The target was a YtkA-like domain-containing protein from Jeotgalicoccus: MKRFLTLFMTTIIAVTLAACGNSDADNQDHSMHENTDEVHPLEVELTVPSEITAGEAVEFKAHVFMDGEPLEADSMMFEVKKGDESIAMVDGEYQDNGDYTIDYTFEEAGTYEVIAHTDAMHQHTMPIEEVTVK

The starting binder was an antibody Fv: VH: EVQLQQSGPELVKPGASVKISCKASGYDFDKKSTNWVKQSHGKNLEWIGLIQPKNGYIRYNQKFKGKATLTVDKSSRTAYMELLSLTSEDSAVYYCARNYEKTSSATVWGAGTTVTVSS VL: DIQMTQTTSSLSASLGDRVTISCRASQDIYNRVHWYQQKPDGTVNLLIFYTSRLSSGVPSRFSGSGSGTDYSLTISNLEQEDIATYFCQQRKGRVRTFGGGTKLEIK

In silico complex, binder last:
Amino acid sequence: MKRFLTLFMTTIIAVTLAACGNSDADNQDHSMHENTDEVHPLEVELTVPSEITAGEAVEFKAHVFMDGEPLEADSMMFEVKKGDESIAMVDGEYQDNGDYTIDYTFEEAGTYEVIAHTDAMHQHTMPIEEVTVK
Amino acid sequence: EVQLQQSGPELVKPGASVKISCKASGYDFDKKSTNWVKQSHGKNLEWIGLIQPKNGYIRYNQKFKGKATLTVDKSSRTAYMELLSLTSEDSAVYYCARNYEKTSSATVWGAGTTVTVSS
Amino acid sequence: DIQMTQTTSSLSASLGDRVTISCRASQDIYNRVHWYQQKPDGTVNLLIFYTSRLSSGVPSRFSGSGSGTDYSLTISNLEQEDIATYFCQQRKGRVRTFGGGTKLEIK
């Protein structure tokens, strides 16, 4: 059971992004299959600035898409963690084209994780980015 | 100080419409969603929808689509909800609310606007 | 829509007691539950967000737990100020829905 989750996370994300060069229009037909291997994973690309100074507002952005097409999530919440401590959980504001953002200010220097808790199409995905604040 | 100041109580006739307001202060109104919630008979809470002032994005609870219309006036930092074709079932307290942000302040709800539809 | 059920509509307890208020979702909501307190004067406060995380300024005698479809709010060492109605809300679905509320009275 646990090994299947690892395989899905690693293989599917890398292959679908790299291989989408010629499959753009054909995906509609595949969604009609009853079986199977035609799971279209919910994908979220989390972007956080690489250089962050405490006290400055920065933008978190999550881009939500499925099979190369942007979509509006059912829910999107950004979480900020320091170690095991959750210090913030903030609803993302929808922009357009599958993009969710917030402005966030880190009050202290340190190492943090930013997590985009995304729910859409009966799936949930939580990409994580580690950030360093000076 | 973060505040949501709602307009006063409304007594209205069936079939009429009413427009209630929610004036925001103490935060960046343009960048934050305003939510609306109905409370019937002092107990049942129902989420009506939300509106984002910056881009005009709106999400409705389908139950209230056609009943409620959400708008904003960015220059006055005021959100509005208009209720149409009022019936006795629309008699309730209506709240506006901003989403919770742990980094700044607790969730802010307005004090509520009582709408009474007289028969 | 995802339905939220609070089976207990009212509770009566004594000062200093521990109470647990339950909330059940009609489907798995992956911990996306908030808990609100509505005081008798109508004031609404967020107590718990994302199942178990305390809102700013909320006393530690409040705690939340759960997973899947079953969630709960626990209040320890009940105080007079805890007289209120407590609502759960799910935040997974496109439409945010509330439980029916549990009114807490202290004798």

The site lay mainly on the target's strands and was rich in acidic residues, including Glu72, Asp91, Glu93 and Asp119, with Met77, Met89 and Val90 offering nonpolar surface. Numbering runs sequentially along each chain. Binder residues are marked heavy or light, and unmarked ones belong to the target. All structures and binding effects here were predicted by computation, not measured.

The first design had methionine in place of light Arg94, and predicted affinity decreased sharply. In CDR-L3, the arginine had formed a salt bridge with Glu72 and rested against Asp74. A neutral side chain probably suited this acidic patch poorly, although no reliable pose emerged to show it.

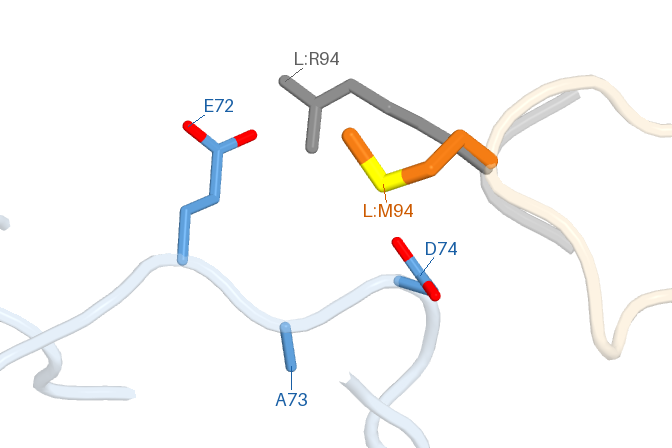
Methionine in place of light Arg94, overlaid on the earlier pose near Glu72 and Asp74, with the old side chain gray, the new one orange and target residues blue. These views use one predicted model apiece and draw its polar contacts as dashes; only those that persist from model to model count as bonds in the text.

Phenylalanine in place of heavy Tyr100, in CDR-H3, was predicted to improve binding. Tyrosine had only grazed Met89 and Val90, whereas phenylalanine packed against Met77 and Met89 while its backbone hydrogen-bonded to Asp91. Losing the hydroxyl may have let the ring settle against the methionines. This became the working design.

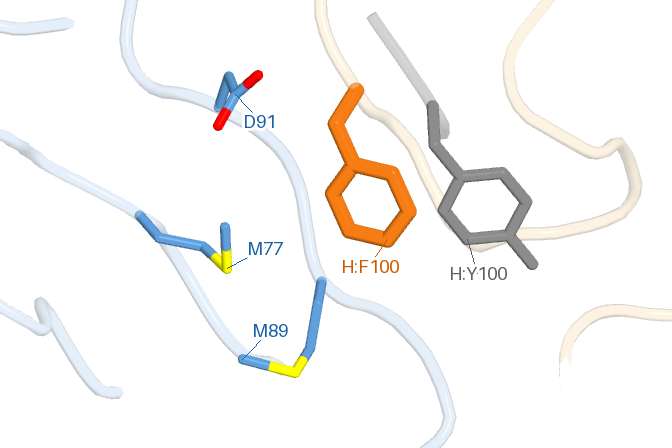
Phenylalanine in place of heavy Tyr100, with Met77, Met89 and Asp91.

Glycine in place of light Lys92 scored far below the working design. The lysine had lain against Asp119 and bonded to Ser75 through its backbone. Glycine scarcely reached either, the pose shifted, and heavy-chain hydrogen bonds to Glu93 and Gln95 were lost. Removing the side chain may also have made CDR-L3 too flexible.

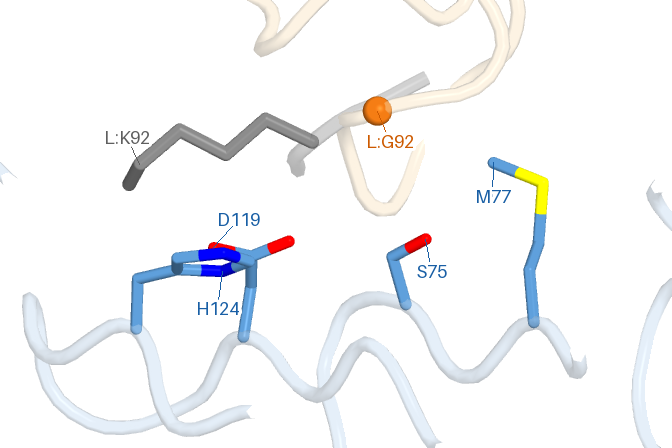
Glycine in place of light Lys92, with Ser75, Met77, Asp119 and His124.

The next design combined arginine in place of heavy Lys54, phenylalanine in place of light Arg32 and tryptophan in place of light Arg96. It came out far behind in the prediction. The new arginine hydrogen-bonded to Gln95, and the phenylalanine packed against Met77, His117 and His124. However, the light-chain salt bridges from these positions to Asp119 and Asp91 disappeared. Lost charge pairing was a plausible cause, but no replacement could be blamed alone.

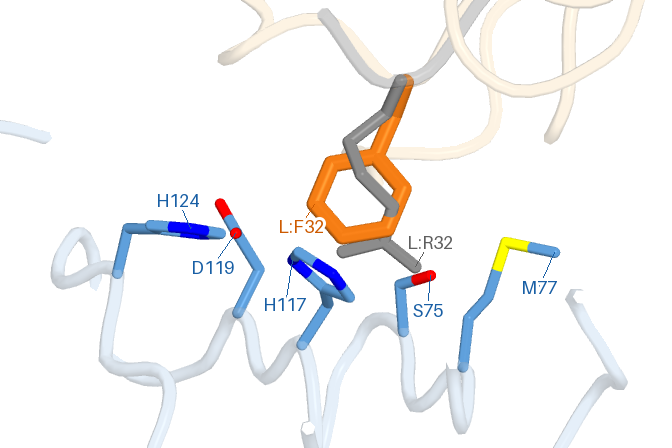
Phenylalanine in place of light Arg32, with Ser75, Met77, His117, Asp119 and His124, the old binder overlaid on the new pose.

With leucine in place of heavy Phe100, proline in place of light Gly93 and serine in place of light Arg94, the predicted effect was strongly negative. No dependable pose was found. The design gave up both the ring against the methionines and the charge beside Glu72, and proline may have constrained CDR-L3, but these effects could not be separated.

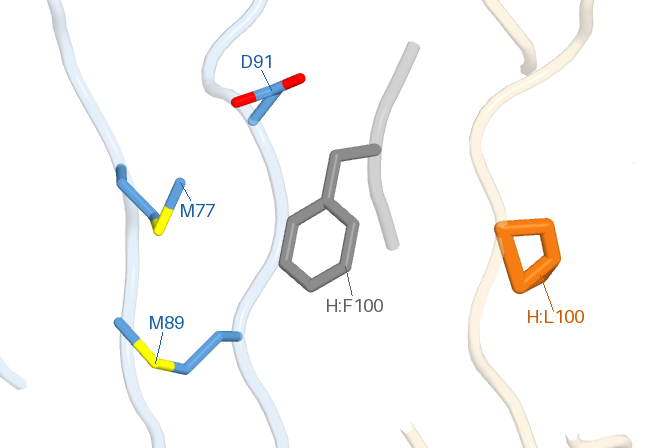
Leucine in place of heavy Phe100, overlaid on the earlier pose near Met77, Met89 and Asp91.

Phenylalanine in place of light Arg53, in CDR-L2, left predicted affinity about the same. A salt bridge with Glu79 and a hydrogen bond to Ser86 gave way to packing against Ser86, while contact with Met89 remained. This charge pair seemed dispensable, and the working design kept its arginine.

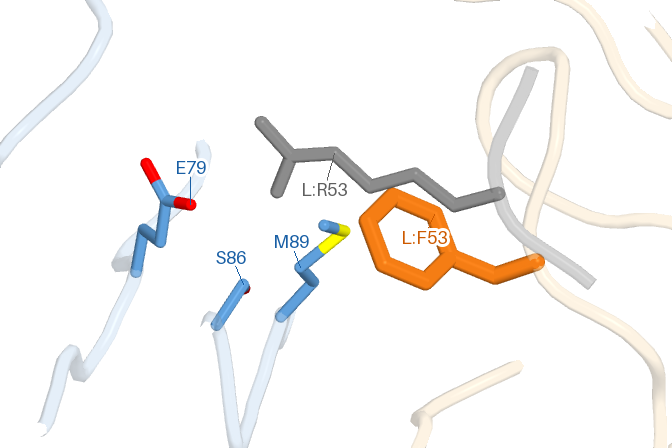
Phenylalanine in place of light Arg53, with Glu79, Ser86 and Met89.

Tryptophan in place of heavy Phe100 was predicted to impair binding. It still touched Met89 but lost Met77 and the backbone-to-backbone bond with Asp91, and light-chain bonds to Ser75 also vanished. The larger ring probably kept the loop from seating as closely.

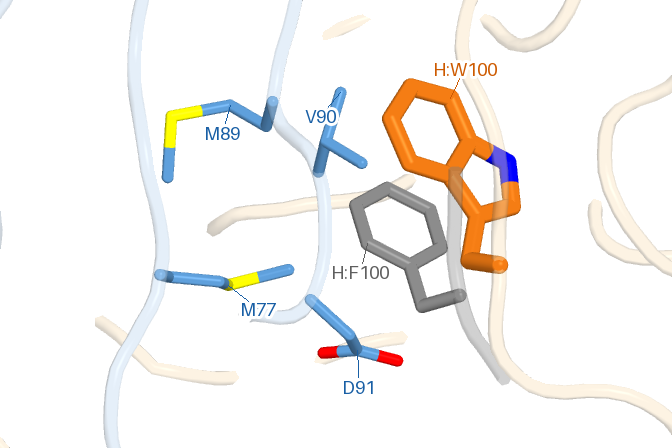
Tryptophan in place of heavy Phe100, with Met77, Met89, Val90 and Asp91.

Predicted affinity decreased steeply with leucine in place of heavy Asn99, and the complex could not be modelled with confidence. The asparagine had sat against Asp91 and hydrogen-bonded to Glu93. Leucine is similar in size but has no side-chain donor, which suggested that polarity mattered between these carboxylates.

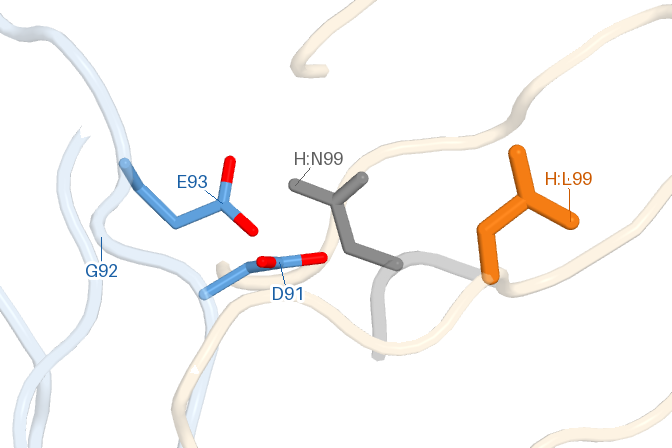
Leucine in place of heavy Asn99, overlaid on the earlier pose near Asp91, Gly92 and Glu93.

Isoleucine in place of heavy Thr103 scored about level with the working design and was not kept. Threonine had only brushed Ile87, Ala88, Val90 and Tyr104, and isoleucine made no lasting contact, so its added hydrophobicity apparently went unused.

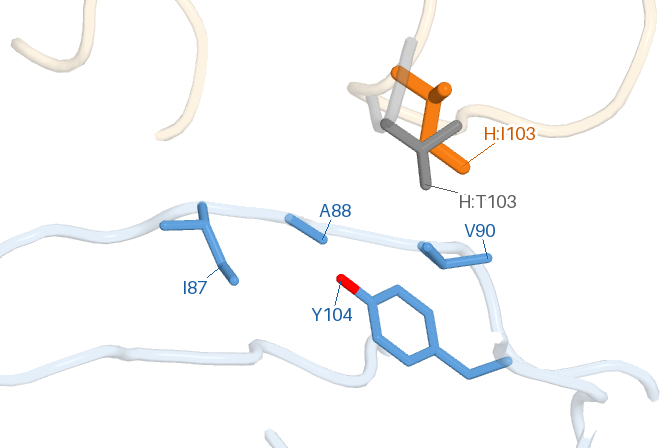
Isoleucine in place of heavy Thr103, with Ile87, Ala88, Val90 and Tyr104.

For leucine in place of light Phe49, the predicted effect was large and negative, with no trustworthy pose. This framework residue had packed against Met89. Aromatic rings pair well with methionine, and leucine may have offered too little surface or supported the neighbouring loops less well.

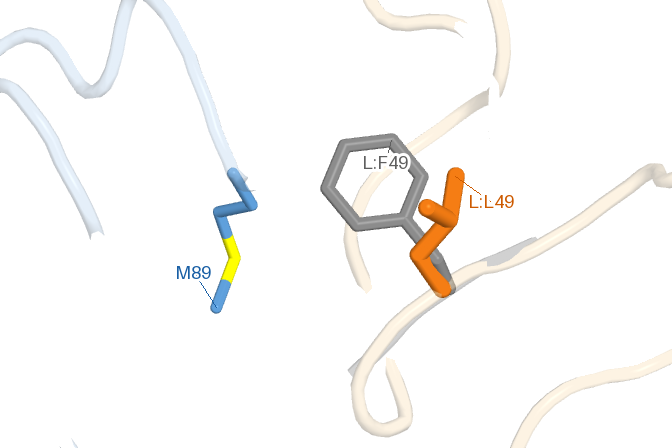
Leucine in place of light Phe49, overlaid on the earlier pose near Met89.

Phenylalanine in place of light Tyr30, in CDR-L1, made little difference to predicted binding. The ring stayed against His124, although contact with Leu7 was lost. The hydroxyl appeared to contribute little, and the working design was unchanged.

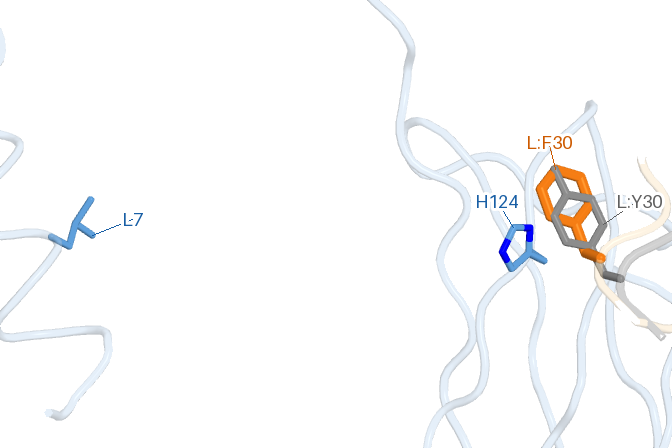
Phenylalanine in place of light Tyr30, with Leu7 and His124.

Histidine in place of heavy Tyr57, in CDR-H2, came out ahead in the prediction and entered the working design. The smaller ring kept the hydrogen bond to Glu72 and the packing against Tyr94, but no longer pressed on Glu72. Elsewhere, light Arg32 gained a bond to His124 and heavy Thr103 met Tyr104, while light Arg94 lost its salt bridge. These mixed changes did not clearly explain the gain.

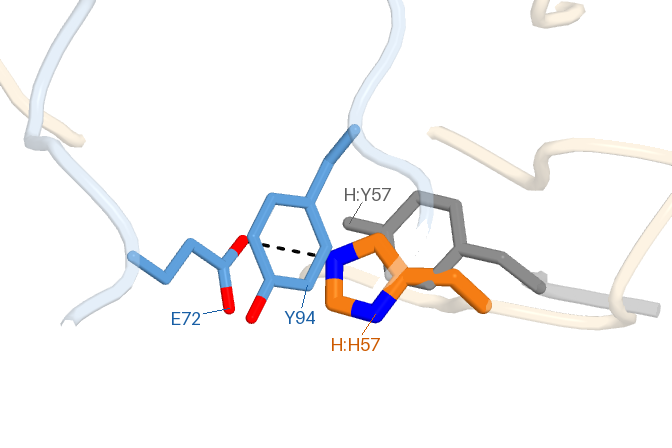
Histidine in place of heavy Tyr57, with Glu72 and Tyr94.

A design with histidine in place of heavy Ser33, phenylalanine in place of heavy Gln52 and leucine in place of heavy Phe100 scored far below the working design. Both new rings packed against Tyr94, but the side-chain hydrogen bonds from these positions to Glu93 were gone. Leucine merely grazed Val90, losing the methionines and the bonds to Asp91, and heavy Lys31 lost its salt bridge with Asp103. Together, the replacements seemed to trade too much polar bonding for packing.

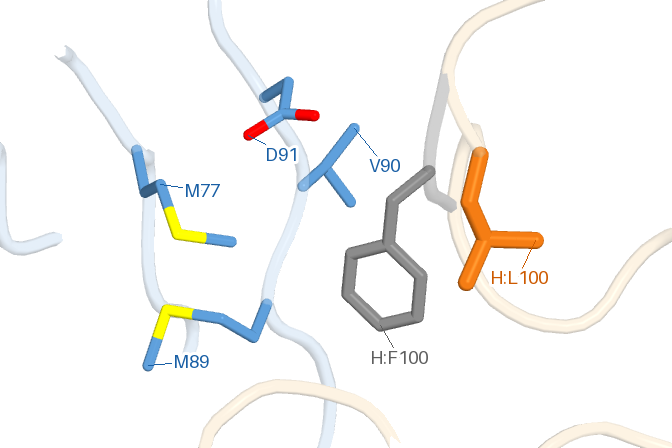
Leucine in place of heavy Phe100, with Met77, Met89, Val90 and Asp91.

With arginine in place of heavy Lys54, threonine in place of heavy Phe100 and aspartate in place of heavy Glu101, predicted affinity increased. The arginine hydrogen-bonded to Gln95, which lysine had hardly reached. Threonine exchanged the methionines for Val90, kept the backbone bonds to Asp91 and added a side-chain bond to it. The shorter aspartate drew back from Val90, and heavy Lys102 now formed a salt bridge with Glu107. All the replacements were kept, though their individual contributions were unknown.

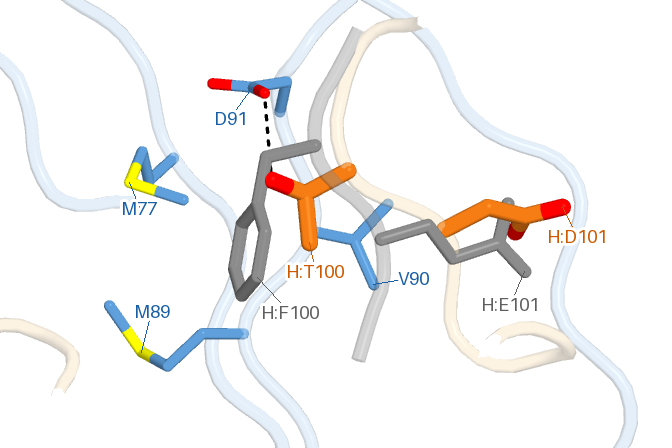
Threonine in place of heavy Phe100 and aspartate in place of heavy Glu101, with Met77, Met89, Val90 and Asp91.

That design was the best overall. It had a confidently modelled interface and came out far ahead of the start in the prediction, carrying heavy Arg54, His57, Thr100 and Asp101: VH: EVQLQQSGPELVKPGASVKISCKASGYDFDKKSTNWVKQSHGKNLEWIGLIQPRNGHIRYNQKFKGKATLTVDKSSRTAYMELLSLTSEDSAVYYCARNTDKTSSATVWGAGTTVTVSS VL: DIQMTQTTSSLSASLGDRVTISCRASQDIYNRVHWYQQKPDGTVNLLIFYTSRLSSGVPSRFSGSGSGTDYSLTISNLEQEDIATYFCQQRKGRVRTFGGGTKLEIK

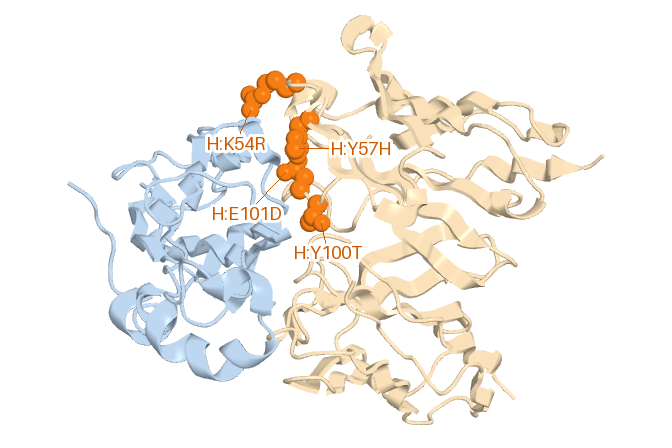
The final complex, with the target pale blue, the binder pale orange and side chains that differ from the start as orange spheres.

Against this target, the predictions favored positive charge and hydrogen-bond donors facing the acidic strands. Light Arg94 belonged beside Glu72 and Asp74, light Lys92 beside Asp119, and heavy Asn99 between Asp91 and Glu93. Combined replacements gave weaker support for keeping light Arg32 and Arg96 and heavy Ser33 and Gln52. Met89 was best met by an aromatic ring at light 49, and Glu72 and Tyr94 by histidine at heavy 57. Heavy 100 did best with residues that let its backbone pair with Asp91, either phenylalanine or, alongside other replacements, threonine. Light 30, light 53 and heavy 103 tolerated the changes tried. The predictions disfavored tryptophan at heavy 100, glycine at light 92, and nonpolar side chains in place of the polar partners of Glu72, Asp91 and Glu93.